# Side-chain edits in a minibinder for Ribonuclease 3

The target is the RNase III domain of Ribonuclease 3 from Clostridium acetobutylicum: LEELESKLGIEFQNINLLVTALTHSSYANENKNAEYNERLEFLGDAVLQLSISEYFFKKYPTISEGELTKKRALVVCGMSLHSIGERWQLGKYIRMSHGEELTGGRTRVSIIADCVEAVIAAIYLDKG

The starting design is a 73-residue minibinder: SRRERRRRKARRILRKARKLLRELKEKYAAAPSKELKEAIESTQDFIELLKNGEFTVHDIIVFVIIEFLLGNQ

The predicted pose of the binder on its target:
């Protein structure tokens, strides 16, 4: 995980947040007591929406709400999140079941995009 | 100490932000655009926040997300 922390530019104080963010539910089904990333995904969606909204609101003070909404959608859509996850090479760090891996889970758009949101939540919660 | 941990976080992010700034300036010199100029200004502003210790976690999240997207342009 040090390689991933380097790519993010983030040194986690609680590395277990990052581990949970990288854990697909299929892994938890096979590994008793493993936490998985769905609750982090939920939080990360909200954190991402807020952070990007505030950034655009300040950066573009004269464009309409409609234009702000359009710009934000381009950043936070599943395709954009998947592209970010590919740049981070998240697929190789994700914990999943053997069955999920055999069906292409490490490259699945939804799994990678959800994992990006979960990582964002992990960064948010790891703030000091 | 908490102060030392915050400084370590800032140093890592600052190195990455300075690297991105150099890359954006190189791209701008090769092909100037309004988008690249805005990205350079935003990155410079973020670097100042990091140097002063006045950044928030939301600033970090924006940097992580937006700069990767801009770096692909």
């Amino acid at each position: 995980l040090e390689e991933l922390e380097s790519k993010l530019g983030i040194e986690f104080q609680n590395i277990n947040l990052l581990v949970t963010a990288l854990t697909h539910s299929s892994y938890a089904n096979e590994n008793k007591n493993a936490e998985y990333n769905e609750r982090l995904e939920f939080l990360g969606d909200a954190v991402l929406q807020l952070s990007i909204s505030e950034y655009f609101f300040k950066k573009y003070p004269t464009i309409s709400e409609g234009e702000l909404t359009k710009k934000r959608a381009l950043v936070v859509c599943g395709m954009s999140l998947h592209s970010i996850g590919e740049r981070w090479q998240l697929g190789k760090y994700i914990r999943m079941s053997h069955g999920e891996e055999l069906t292409g889970g490490r490259t699945r758009v939804s799994i990678i995009a959800d994992c990006v949101e979960a990582v964002i939540a992990a960064i948010y919660l790891d703030k000091g | 100490s908490r102060r030392e941990r915050r400084r370590r976080k800032a140093r890592r992010i600052l190195r990455k932000a300075r690297k991105l700034l150099r890359e954006l300036k190189e791209k701008y010199a090769a092909a100037p655009s309004k988008e690249l100029k805005e990205a350079i200004e935003s990155t410079q502003d973020f670097i100042e926040l990091l140097k002063n210790g006045e950044f928030t976690v939301h600033d970090i999240i924006v940097f992580v997300i937006i700069e990767f997207l801009l770096g692909n342009q």

The site is mostly helical. The binder's third helix lies across a hydrophobic surface that includes target Ile52, Ile84, Trp88 and Ile120. Its first helix reaches the target's N-terminal stretch around Lys7 and Glu11, and its second meets target Tyr55.

All structures and binding effects here are model predictions, so experiments might show something different. Each step edits the working design, meaning the best one so far.

## The third helix and its flanks

The first step is F68A. Binder Phe68, late in the third helix, rests against target Arg87 and Trp88. Swapped into the working design, the change greatly boosts predicted binding, and it is kept. Ala68 touches both residues plus target Ile84, and binder Asn72 gains hydrogen bonds to target Ser83. A methyl group probably lets this end of the helix settle where a ring crowds it.

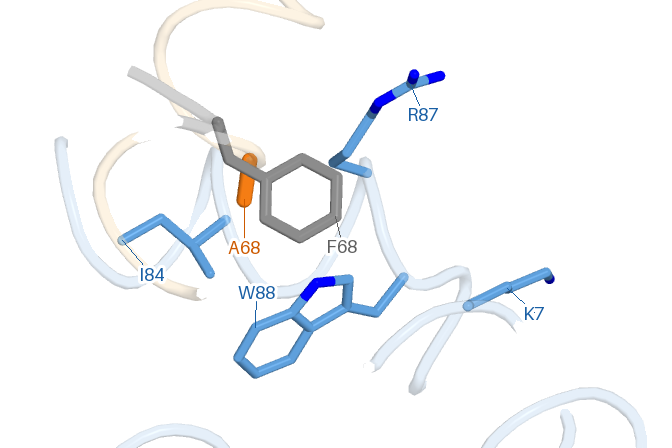
F68A beside target Ile84, Arg87 and Trp88, with the old side chain gray, the new one orange and target residues blue. Dashes in these pictures mark polar contacts in a single prediction; the description keeps to bonds found in a majority of the models.

A68Y replaces that alanine, which sits against target Ile84, Arg87 and Trp88. Relative to the working design, it seems to strongly disfavor complex formation in the model, so alanine stays. Tyr68 meets target Ser80, Ser83 and Ile84 and hydrogen bonds to Ser83, while binder Asn72 loses its bonds to that serine and binder Leu69 leaves Ile84. The ring appears to displace its neighbors.

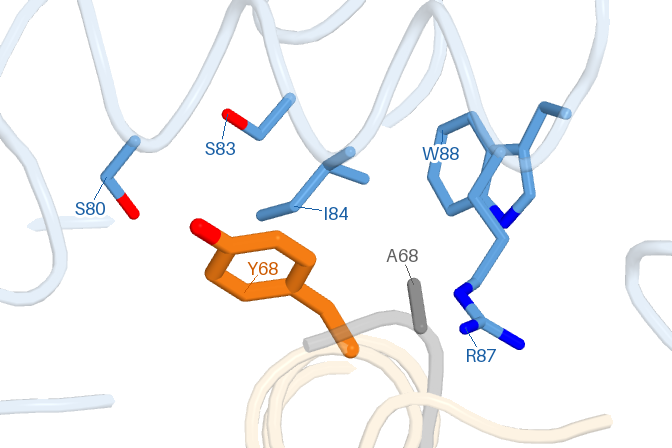
A68Y with target Ser80, Ser83, Ile84, Arg87 and Trp88.

On the second helix, S42D changes a serine that hydrogen bonds to target Tyr55 and Lys59. This variant, set against the working design, is predicted to be an equivalent binder and is not kept. Asp42 retains the Tyr55 bond and forms a salt bridge with Lys59. The cost of taking water away from the charges may cancel their attraction.

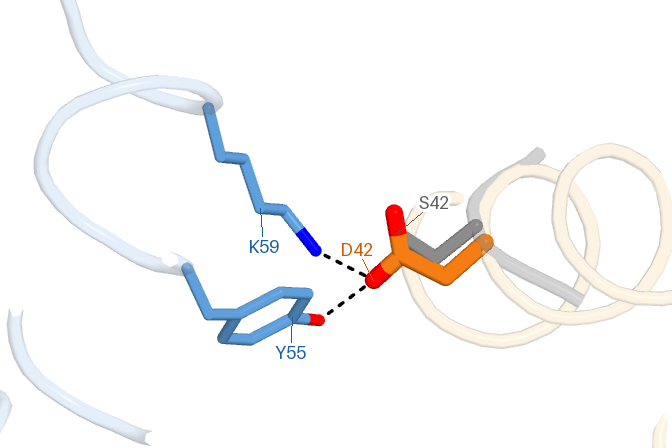
S42D with target Tyr55 and Lys59.

E67Y replaces a third-helix glutamate that only grazes target Arg87. When binding is computed, the result is parity with the working design, which keeps Glu67. The tyrosine lies against target Lys7, Leu8 and Gly9, but binder Arg12 and Lys16 lose contacts with that same stretch. One set of interactions seems to be traded for another.

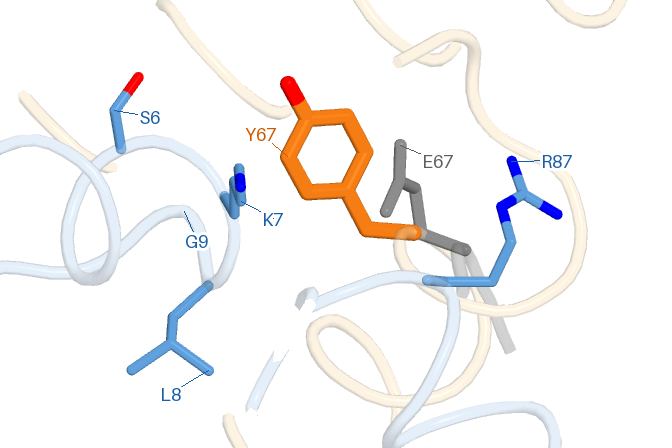
E67Y with target Lys7, Leu8, Gly9 and Arg87.

## The hydrophobic face of the third helix

I61A shortens an isoleucine that presses against target Ile120. Judged against the working design, it confers greatly diminished predicted binding and is dropped. The variant cannot be placed reliably on the target, so its contacts are unknown. Removing three carbons plausibly leaves a cavity in the middle of the interface.

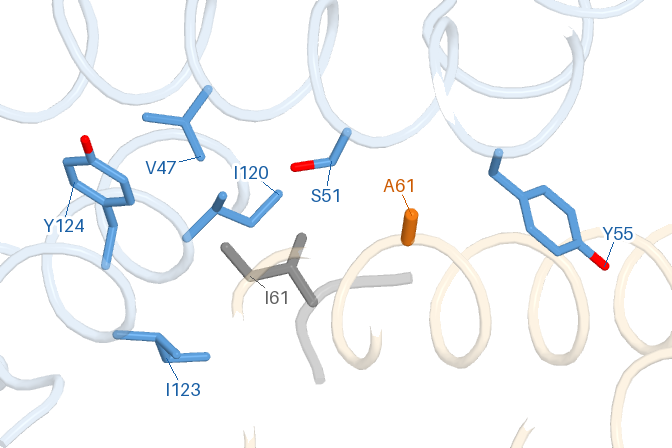
I61A laid onto the working design's pose, with target Val47, Ser51, Ile120 and Ile123.

A68W changes the alanine beside target Ile84, Arg87 and Trp88 to tryptophan. In silico, this should lower affinity sharply, and Ala68 remains. Trp68 touches Ile84 and Arg87 but not Trp88, and binder Asn72 again loses its bonds to target Ser83. As with phenylalanine and tyrosine, bulk is the likely problem.

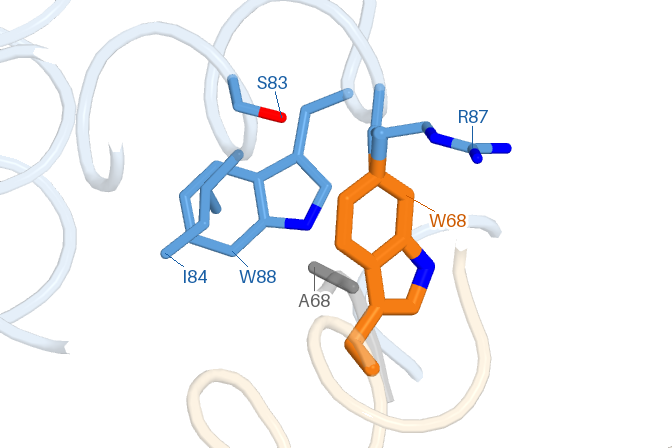
A68W with target Ser83, Ile84, Arg87 and Trp88.

One helical turn away, V64L lengthens a valine that contacts target Trp88. Swapped into the working design, it boosts modelled binding and is carried forward. Leu64 contacts target Leu8 instead. Binder Glu38 gains a backbone hydrogen bond with target Lys59, while binder Ile65 loses contact with target Leu48 and Ile120. Leucine's longer reach may give a better fit overall.

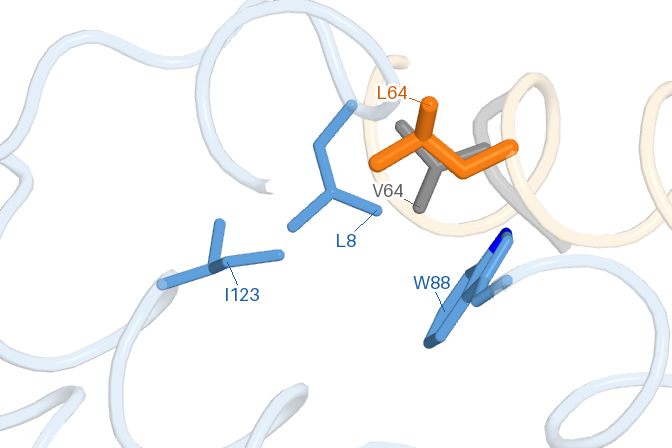
V64L with target Leu8, Trp88 and Ile123.

I61S puts serine in place of the isoleucine facing target Ile120. Relative to the working design, it is predicted to strongly disfavor complex formation, so Ile61 stays. Ser61 only brushes target Ser51 and Ile120, and the binder shifts, losing contacts from its other two helices. Together with the alanine result, this suggests that a large hydrophobic side chain here anchors the binder.

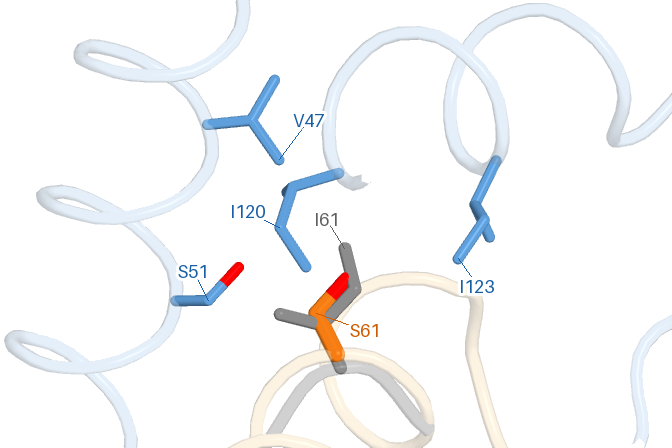
I61S with target Val47, Ser51, Ile120 and Ile123.

## The binder's C-terminal end

N72Y edits the tail, where Asn72 makes a backbone hydrogen bond with target Arg87. The variant, set against the working design, is a weaker predicted binder and is discarded. Tyr72 finds no stable partner, and binder Ala68 and Gly71 also lose their backbone bonds with Arg87. The ring may disturb the tail shape that supports these bonds.

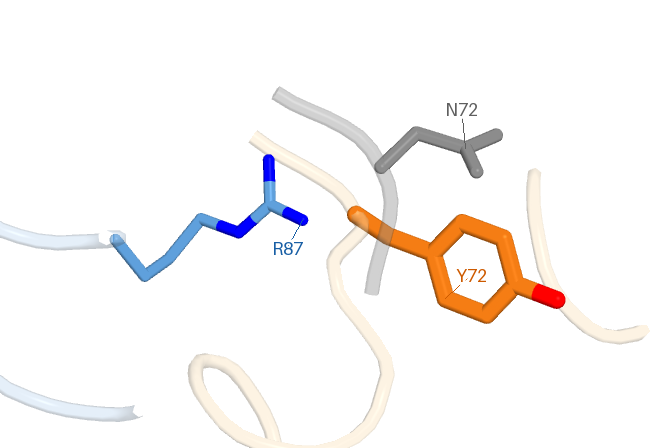
N72Y with target Arg87.

L69A trims a leucine near the end of the third helix that leans on target Ile84. Computed binding shows a large loss relative to the working design, which keeps Leu69. Ala69 scarcely reaches Ile84, and binder Ile65 loses contact with target Ile52. Lost hydrophobic packing is the likely cause: adjacent positions on a helix point in different directions, so alanine can suit 68 yet be too small at 69.

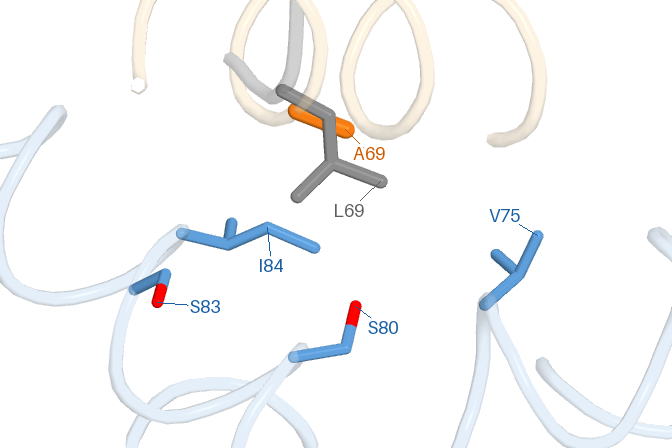
L69A with target Val75, Ser80, Ser83 and Ile84.

## The first helix

K16H replaces a lysine that hydrogen bonds to the backbone of target Lys7 and lies along Leu8 and Gly9. Judged against the working design, it confers no appreciable change in predicted binding, and Lys16 is retained. His16 bonds to the backbone of target Ser6 and touches Lys7 and Gly9, apparently doing much the same job.

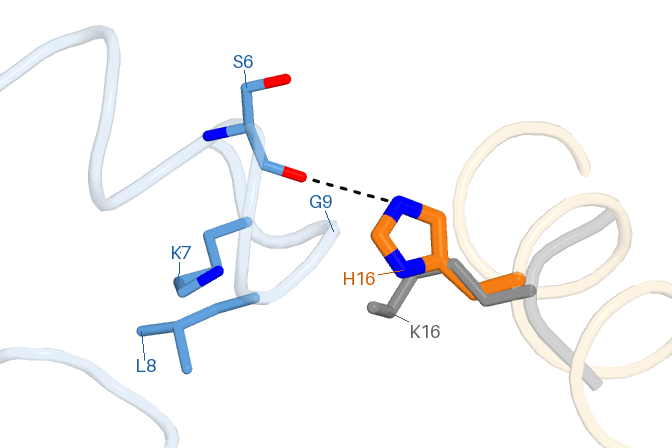
K16H with target Ser6, Lys7, Leu8 and Gly9.

I13L moves the branch point of a side chain that touches target Gly9. In silico, it should raise affinity, and it joins the working design. Leu13 makes only glancing contact with target Leu8 and Gly9, while binder Ile61 gains contact with target Ser51. These contacts do not clearly explain the gain, though leucine's greater preference for helices may contribute.

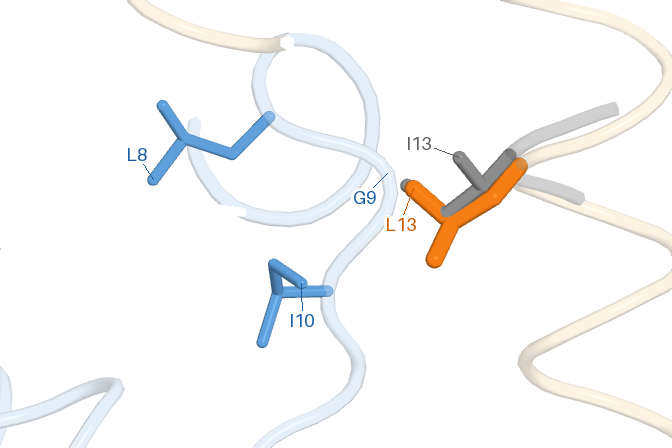
I13L with target Leu8, Gly9 and Ile10.

## The Arg87 patch and the polar rim

G71E adds a side chain to a tail glycine that shares a backbone hydrogen bond with target Arg87. Swapped into the working design, it impairs predicted binding and is left out. Glu71 forms a salt bridge with Arg87, but the backbone bonds from binder positions 68 and 71 disappear. Glycine's flexibility may be worth more here than a charge pair.

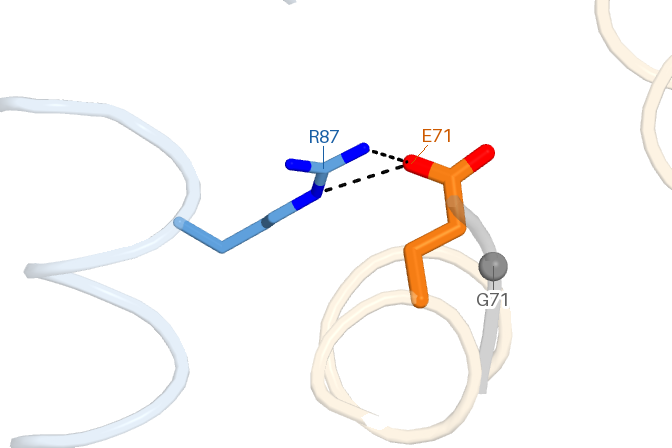
G71E with target Arg87.

Early in the first helix, R5T replaces an arginine that hydrogen bonds to target Gln13. Relative to the working design, it seems to leave modelled complex formation unaffected, and Arg5 stays. Thr5 hardly reaches Gln13, which suggests that this peripheral bond contributes little.

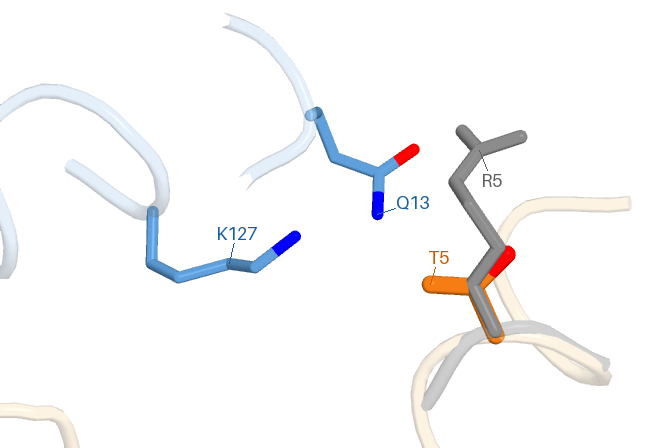
R5T with target Gln13 and Lys127.

A68Q exchanges the alanine that now touches target Ile84 and Arg87 and makes a backbone hydrogen bond with the latter. This variant, set against the working design, is expected to be a far weaker binder and is not adopted. Gln68 contacts target Ile84 and Trp88 but loses Arg87. Even a flexible side chain appears too large here.

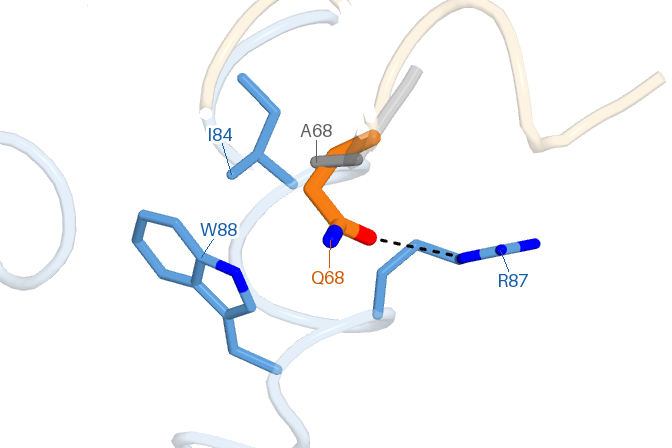
A68Q with target Ile84, Arg87 and Trp88.

S42G removes the serine side chain that hydrogen bonds to target Tyr55 and Lys59. The computed result for binding is parity with the working design, so Ser42 remains. Gly42 has little contact with either residue, while binder Glu38 gains a salt bridge with target Lys71. With serine, aspartate and glycine faring alike, this position probably matters little.

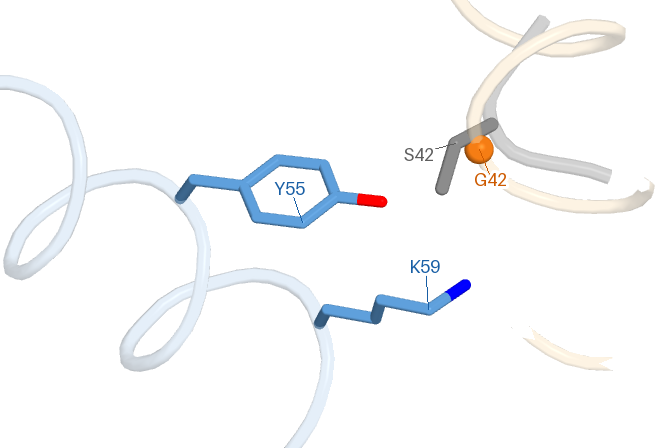
S42G with target Tyr55 and Lys59.

## The whole interface

The best design overall carries I13L+V64L+F68A and is predicted to bind far better than the start, with a confidently modelled interface.

Its sequence is: SRRERRRRKARRLLRKARKLLRELKEKYAAAPSKELKEAIESTQDFIELLKNGEFTVHDIIVFLIIEALLGNQ

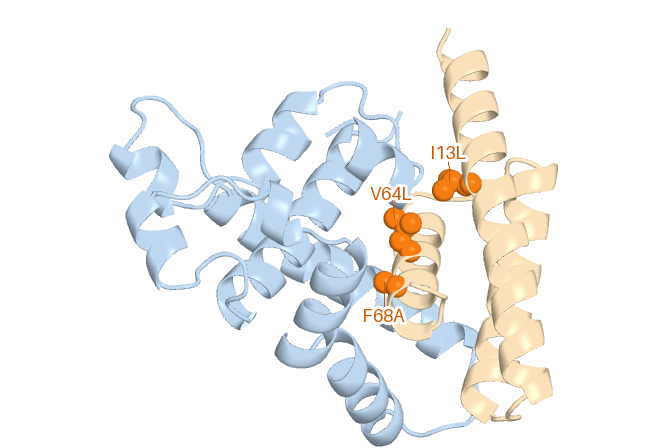
The final complex, with the target pale blue, the binder pale orange and the side chains changed by I13L+V64L+F68A as orange spheres.

The predictions favor a binder whose third helix matches the target's hydrophobic surface in shape. That means large aliphatic side chains at binder Ile61 and Leu69, facing target Ile120 and Ile84, and a small alanine at 68. Leucine is preferred to valine at binder position 64 and to isoleucine at 13. In the tail, Gly71 and Asn72 are favored, probably because they support backbone hydrogen bonds with target Arg87.

Binder positions 5, 16, 42 and 67 tolerate the edits tried, and salt bridges introduced at 42 or 71 bring no predicted benefit. The changes to avoid are shrinking 61 or 69, enlarging 68, and altering the tail in ways that break its backbone bonds with the target.